# Reading side-chain swaps in a glutaredoxin-5 minibinder

Target, fungal mitochondrial monothiol glutaredoxin-5: MSFFRAITRNTTLLRPNVTNLRPNASLYARWLSDSLRQQFDKDVKSKDVVLFMKGTPDQPMCGFSRAAVQIMQVQGVDFDKVQTFNVLEDPDLRQGIKEYSEWPTIPQVYIKGEFIGGCDILLNMHQSGDLEDLLVKEGIVPEELPTDSQ

Starting binder, 92 residues: GFSPEEREELRRAVREVVAAQGDAGHRLLFGPGEDADDDEADLPPATRRLRALLWAAFDLKLARDATRRGRRRAYREVLPEILAEFEAVLEQ

Predicted starting complex, target first:
Amino acid sequence: MSFFRAITRNTTLLRPNVTNLRPNASLYARWLSDSLRQQFDKDVKSKDVVLFMKGTPDQPMCGFSRAAVQIMQVQGVDFDKVQTFNVLEDPDLRQGIKEYSEWPTIPQVYIKGEFIGGCDILLNMHQSGDLEDLLVKEGIVPEELPTDSQ
Amino acid sequence: GFSPEEREELRRAVREVVAAQGDAGHRLLFGPGEDADDDEADLPPATRRLRALLWAAFDLKLARDATRRGRRRAYREVLPEILAEFEAVLEQ
């Protein structure tokens, strides 16, 4: 116990040479960030597919959010089983999820709690077949029967 | 509704979006950037109609791409609705 705290105090000499960082700023940010991180950890695992978007699936409010909804619908994802968050309703949500994912844009798609990407990544994965493979692998959409060829 | 001349111009614009994905079509669909807020109500009525047709073409392309691995059920459920919307916009 005491040994660990003594080592921590002795690192003070190295901090002033690196940056203008304040010693307690990261601790304060850690308390606020940890609480928000825990909430987002729950949010992104609330369902198998979680979508942070502008608007709702029925009324998307930007073209990128509309495209993300359409890509997932065409892949066969059941939107009754998707958790959506409309970031236009809460500026703190909009900013916080970008910090959580370290991704600067909306929409953001999570599958089984893992950040997949935004609209551009989804579209590329849709076109390559990687999105279909992922959704089948995770059991989110059923595996299709083989094409009828004798 | 659309005049015959306007309908042909819209059909041409849709073909251009589907075939080429030009910068003008991309900007009309997605606005100024990925994180930019875009309010469709601020667009002129003719621009909103063109945007609706471009979205129908985009959705149709998505449905075609989604059949690569035999996703026929989702394709069949979504494609008729997309085609109906596309035709409804053309009839306006």

The binder's helices initially rest on a largely nonpolar target surface that includes Gly63, Phe64, Ala67, Ile71 and Val74. An acidic binder loop faces the target's Lys54, Arg94 and Lys98, while binder arginines meet Glu132 and Glu144. Every structure and binding effect here is computed, and none is measured. Each variant is built on, and compared with, the best design so far, called the current lead.

## 1. A66L

Q: Ala66, in the binder's third helix, only grazes the target's Val74 and His126. What does A66L do?

A: Predicted affinity increases, and this variant becomes the current lead. Leu66 packs against both residues, probably filling space that alanine leaves open. The binder also shifts: its Asp65 meets His126 and its Arg71 hydrogen-bonds to Gln75, while its Asp37 and Val78 lose contacts.

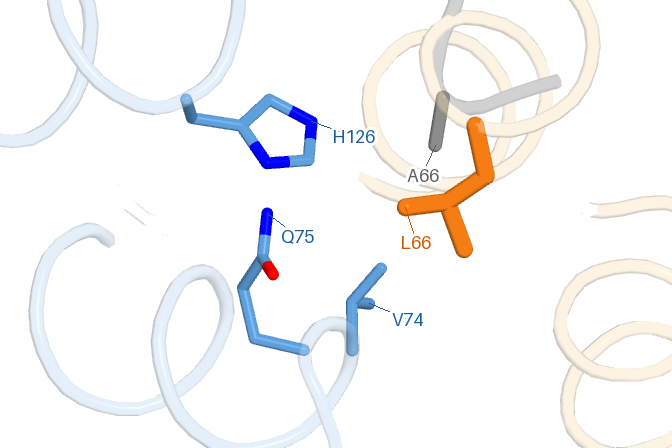
A66L near Val74, Gln75 and His126, with the old binder overlaid on the new pose, the old side chain gray, the new one orange and target residues blue. Throughout, dashed lines are the polar contacts of just the one model drawn; some don't hold up in repeat predictions, and the text doesn't count them.

## 2. D35P

Q: The binder's loop residue Asp35 forms salt bridges with the target's Lys54, Arg94 and Lys98, and a backbone hydrogen bond to Lys54. How does D35P fare?

A: It scores far below the current lead, and the binder cannot be placed reliably. Proline removes the negative charge facing this basic patch and restricts the backbone, either of which could unsettle the loop.

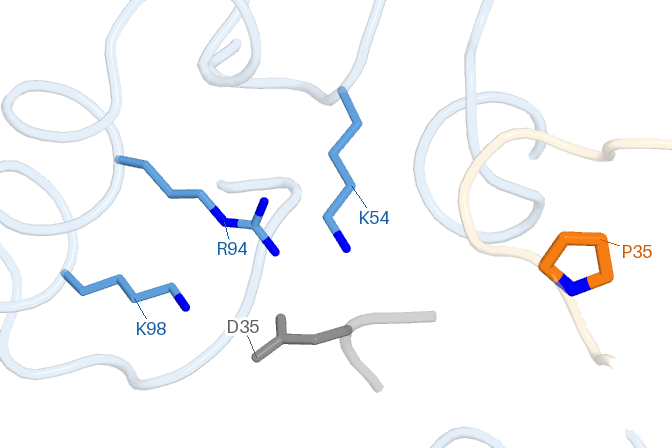
D35P overlaid on the earlier pose, beside Lys54, Arg94 and Lys98.

## 3. D35E and F58L

Q: Binder Asp35 faces that same basic patch, and Phe58, in the third helix, rests on the target's Ala67. What follows from D35E with F58L?

A: Predicted affinity decreases sharply, leaving the pose uncertain. Glutamate keeps the charge but reaches farther, and leucine offers less nonpolar surface than phenylalanine. Either could spoil the fit, and the pairing hides which matters.

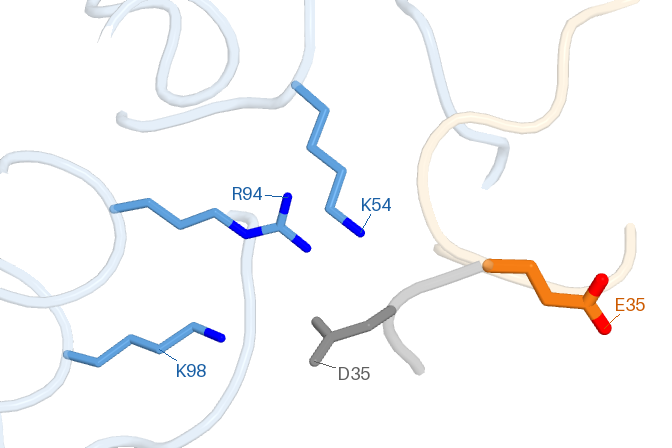
D35E overlaid on the earlier pose, with Lys54, Arg94 and Lys98.

## 4. D23T and A57Y

Q: Neither Asp23, in the binder's second helix, nor Ala57, in its third, touches the target consistently. What do D23T and A57Y do together?

A: The pair is computed to be strongly unfavorable, with no dependable docking position. Target contacts do not explain this, though threonine's poor fit to helices or tyrosine's bulk might disturb the binder's own fold.

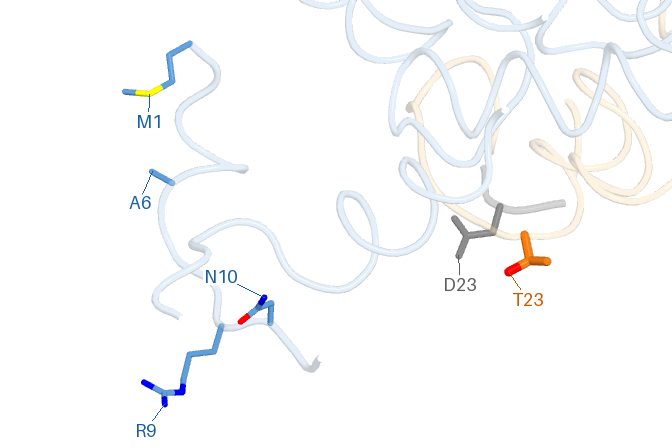
D23T with the target's Met1, Ala6, Arg9 and Asn10.

## 5. L29M

Q: Leu29, in the binder's second helix, brushes the target's Gly63. What is the effect of L29M?

A: Predicted affinity is essentially unchanged, and the swap is not kept. Methionine makes the same glancing contact, so in this setting the two nonpolar side chains appear interchangeable.

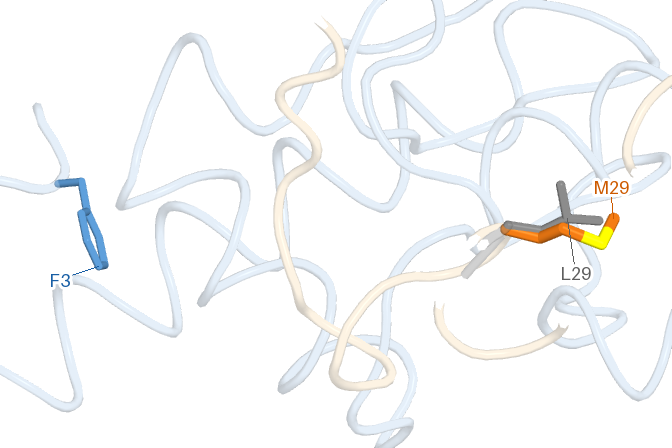
L29M with the target's Phe3.

## 6. H26Y and E77R

Q: His26, in the binder's second helix, and Glu77, in its fourth, have no lasting target contacts. How do H26Y and E77R fare together?

A: The variant scores above the current lead and replaces it, carrying both swaps forward with Leu66. Tyr26 lies against Ala6, Ile7 and Asn10 in the target's N-terminal helix, and binder Val18 now reaches Phe4. Arg77 hydrogen-bonds to the backbone of the target's Gln73 and Val74. A broad ring suits the mostly nonpolar helix face, and a long hydrogen-bond donor suits backbone carbonyls, but neither swap can be credited alone.

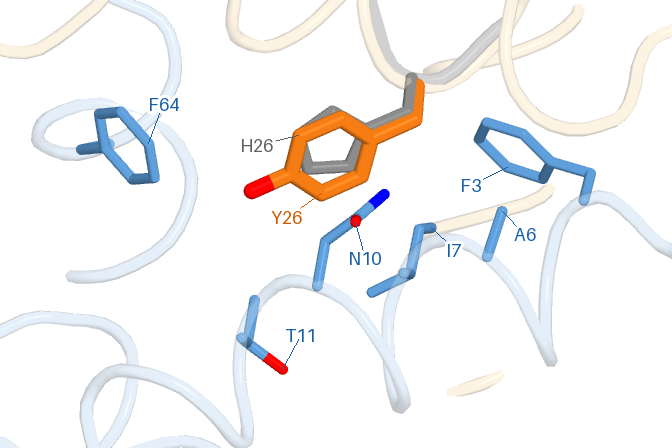
H26Y among Phe3, Ala6, Ile7, Asn10, Thr11 and Phe64.

## 7. L29M

Q: In the current lead, binder Leu29 packs against the target's Phe3. What does L29M do here?

A: This time predicted affinity decreases steeply. Met29 leaves Phe3 and merely skims Gly63. Binder Trp55 gains contact with Ala67, but Val18, Arg71 and Arg77 lose their links to Phe4, Gln75 and Gln73, respectively. Leucine's branched shape seems to matter once it has Phe3 as a partner, which would explain why the same swap was neutral earlier.

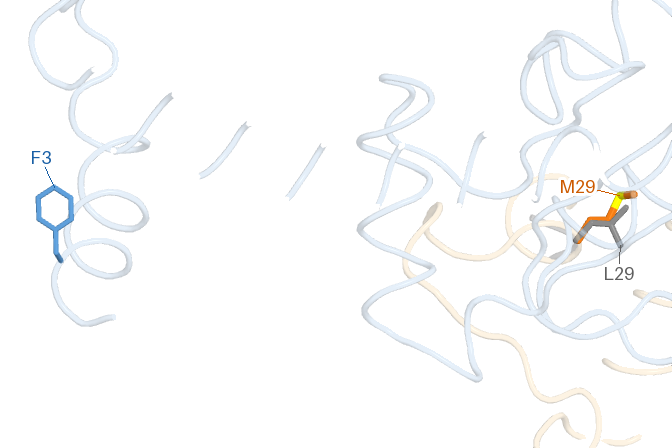
L29M shown with Phe3 of the target.

## 8. K61M

Q: Lys61, in the binder's third helix, lies against the target's Phe4. What comes of K61M?

A: The swap is computed to be highly unfavorable, and the binder's placement becomes unclear. Methionine could offer similar nonpolar packing, so the contact alone does not explain the result. Lysine's charged tip may be what matters.

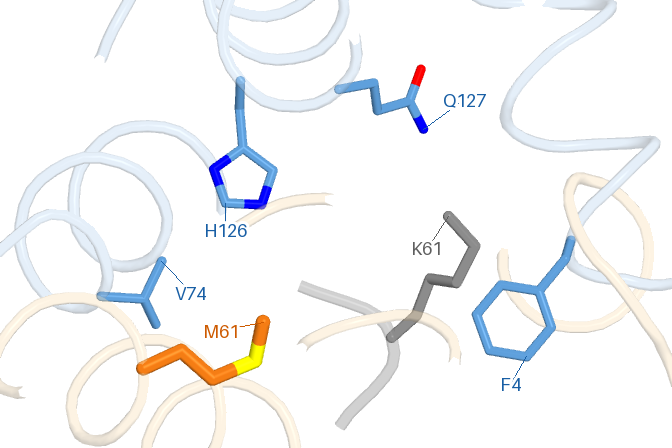
K61M overlaid on the earlier pose, near Phe4, Val74, His126 and Gln127.

## 9. V18D and I82F

Q: Val18, in the binder's first helix, packs against the target's Phe3 and Phe4, while Ile82, in its fourth, makes no steady contact. What happens with V18D and I82F?

A: This variant scores far below the current lead. Neither new residue engages the target, and binder Tyr26 loses Ala6, with Glu34 and Arg71 also losing hydrogen bonds. Aspartate is a poor partner for phenylalanine rings, but the decline could come from either swap.

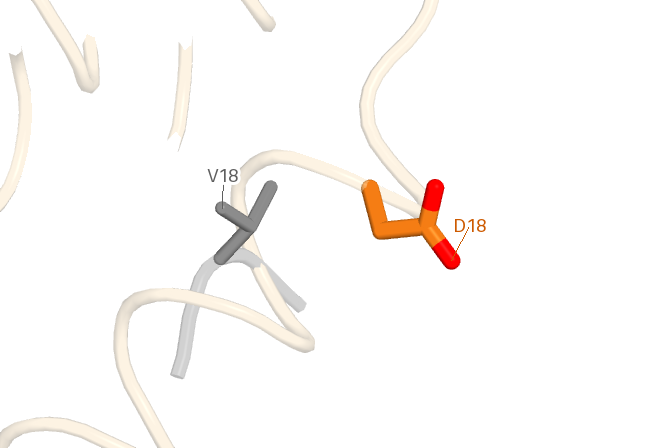
V18D with the old binder overlaid on the new pose and no target residue close enough to draw.

## 10. R68E

Q: Arg68, in the binder's third helix, has no regular target partner. How does R68E fare?

A: Predicted affinity decreases greatly. Glu68 finds no partner either, yet the binder moves, breaking the contacts of its Val18 with Phe4, Tyr26 with Ala6 and Glu34 with Lys98. Direct contacts at position 68 give no explanation, although reversing a charge might upset the binder's internal electrostatics.

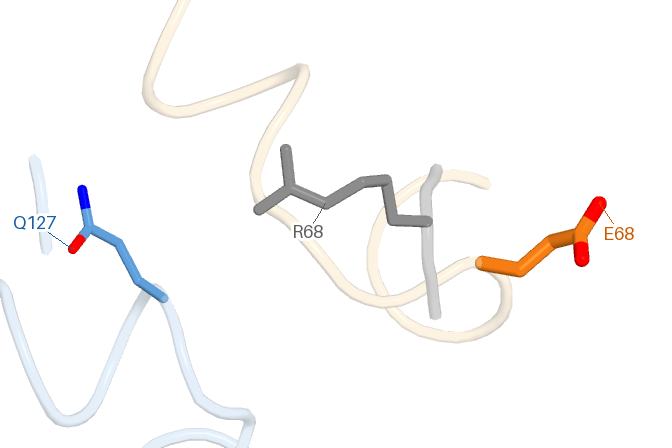
R68E with the target's Gln127.

## 11. I82F

Q: Binder Ile82 has no consistent contact with the target. What does I82F do on its own?

A: It is computed to be very unfavorable. Phe82 stays off the target. Binder Asp59 gains a hydrogen bond to Gln70, but Val18 loses Phe4 and Arg77 loses Gln73. The larger ring may disturb packing between the binder's helices. Since I82F suffices for a large drop, variant 9 cannot establish a cost for V18D.

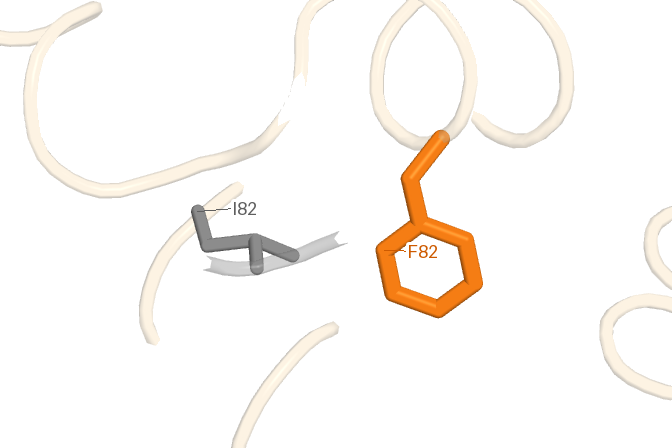
I82F with the old binder overlaid on the new pose and no target residue within drawing range.

## 12. V18D and A36D

Q: Binder Val18 sits against the target's Phe3 and Phe4, and loop residue Ala36 lightly touches Lys54 and Cys62. What results from V18D with A36D?

A: Predicted affinity decreases drastically, and no trustworthy pose emerges. One swap puts a charge at a nonpolar contact, and the other adds an acid to an already acidic loop. Either could be responsible.

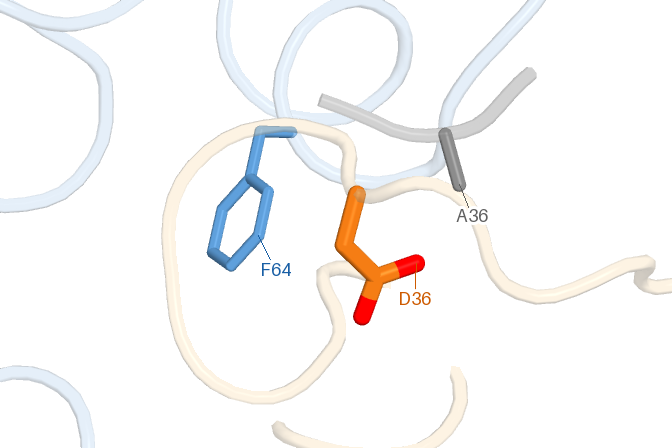
A36D overlaid on the earlier pose, with Phe64.

## 13. D23Y and E34W

Q: Binder Asp23 grazes the target's Met1, Ala6 and Asn10. Loop residue Glu34 forms a salt bridge with Lys98, packs against Thr105 and hydrogen-bonds with Lys54 and Ile106. What do D23Y and E34W do?

A: Together they score far below the current lead. The binder repositions, putting Tyr23 against Leu123 and Gln127, and Trp34 against Phe64. Its Asp37 pairs with Arg94, but Val18 loses both phenylalanines and Tyr26 loses Ala6. The new aromatic contacts apparently cannot replace these and Glu34's polar network, though the two swaps cannot be separated.

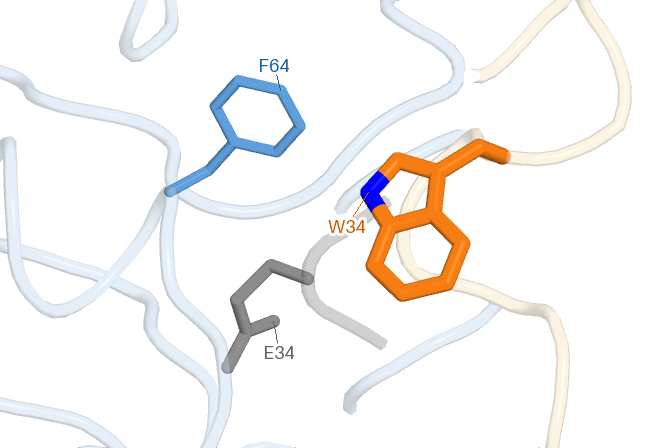
E34W beside Phe64, with the old binder overlaid on the new pose.

## 14. R73D and V78Y

Q: In the binder's fourth helix, Arg73 meets the target's Glu144 through packing and a backbone hydrogen bond, and Val78 rests on Val74. How do R73D and V78Y fare?

A: The combination is computed to be strongly unfavorable. Tyr78 keeps Val74 and hydrogen-bonds to Gln70, but Asp73 disengages. Despite new contacts for binder Asp37 and Trp55, its Val18 loses Phe4 and its Glu34 loses Lys54 and Lys98. Repulsion between Asp73 and Glu144 is plausible, although tyrosine's bulk may also contribute.

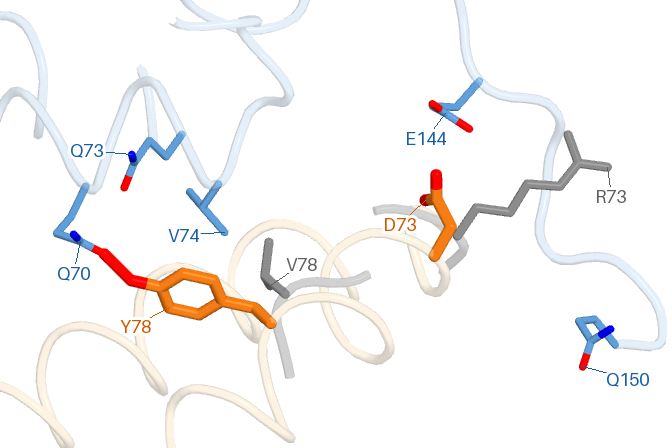
R73D and V78Y with Gln70, Gln73, Val74, Glu144 and Gln150.

## 15. G33D

Q: Gly33, in the binder's loop, makes only slight contact with the target's Phe64. What does G33D do?

A: It scores about level with the current lead and is not kept. Asp33 remains at the fringe of Phe64. Binder Val18 loses Phe4 and Glu34 loses its bond to Ile106, which suggests that those losses alone do not explain the earlier declines.

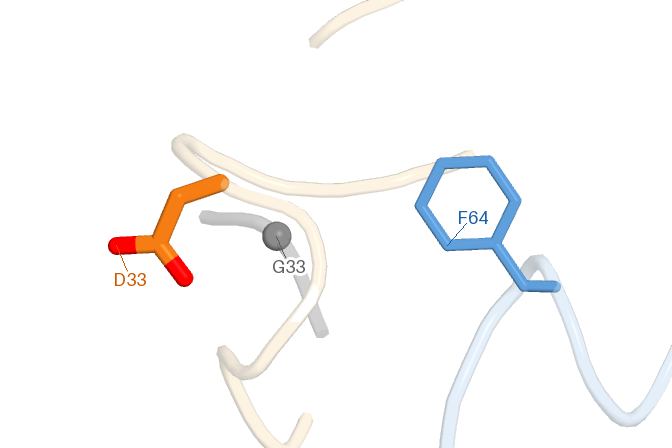
G33D next to the target's Phe64.

## What this target wants from a binder

The best design is variant 6, carrying A66L, H26Y and E77R. It scores far above the starting binder, and its interface is predicted with confidence.

Final binder: GFSPEEREELRRAVREVVAAQGDAGYRLLFGPGEDADDDEADLPPATRRLRALLWAAFDLKLARDLTRRGRRRAYRRVLPEILAEFEAVLEQ

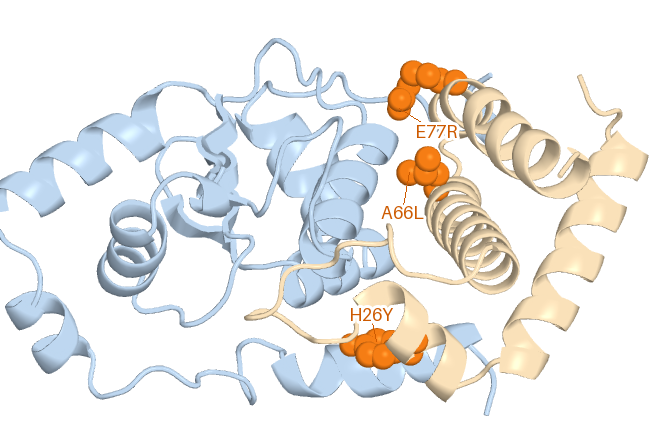
The final complex, with the target pale blue, the binder pale orange and side chains that differ from the start as orange spheres.

The predictions favor a nonpolar center. The binder's Phe30, Trp55 and Phe58 cover the target's Gly63–Ala67 stretch, while Leu62, Leu66 and Val78 gather around Val74. Leucine over alanine at 66 is the only gain traced to a single swap. Along the target's N-terminal helix, the favored design uses Val18, Tyr26, Leu29 and Lys61, and methionine is a poor substitute at the last two.

At the edges, the predictions favor complementary polar groups. An acidic binder loop faces the target's Lys54 and Lys98, through Asp35 early on and Glu34 in the final design. Binder Asp59 pairs with Arg66, Arg69 and Arg71 meet the acidic patch around Glu132, Arg73 lies against Glu144, and Arg77 reaches the target's backbone.

The predictions argue against proline at binder position 35, glutamate at 68 and phenylalanine at 82, even though the last two positions make no steady target contact. Acids at 18 or 73 and tryptophan at 34 also look risky, but that evidence comes only from paired swaps.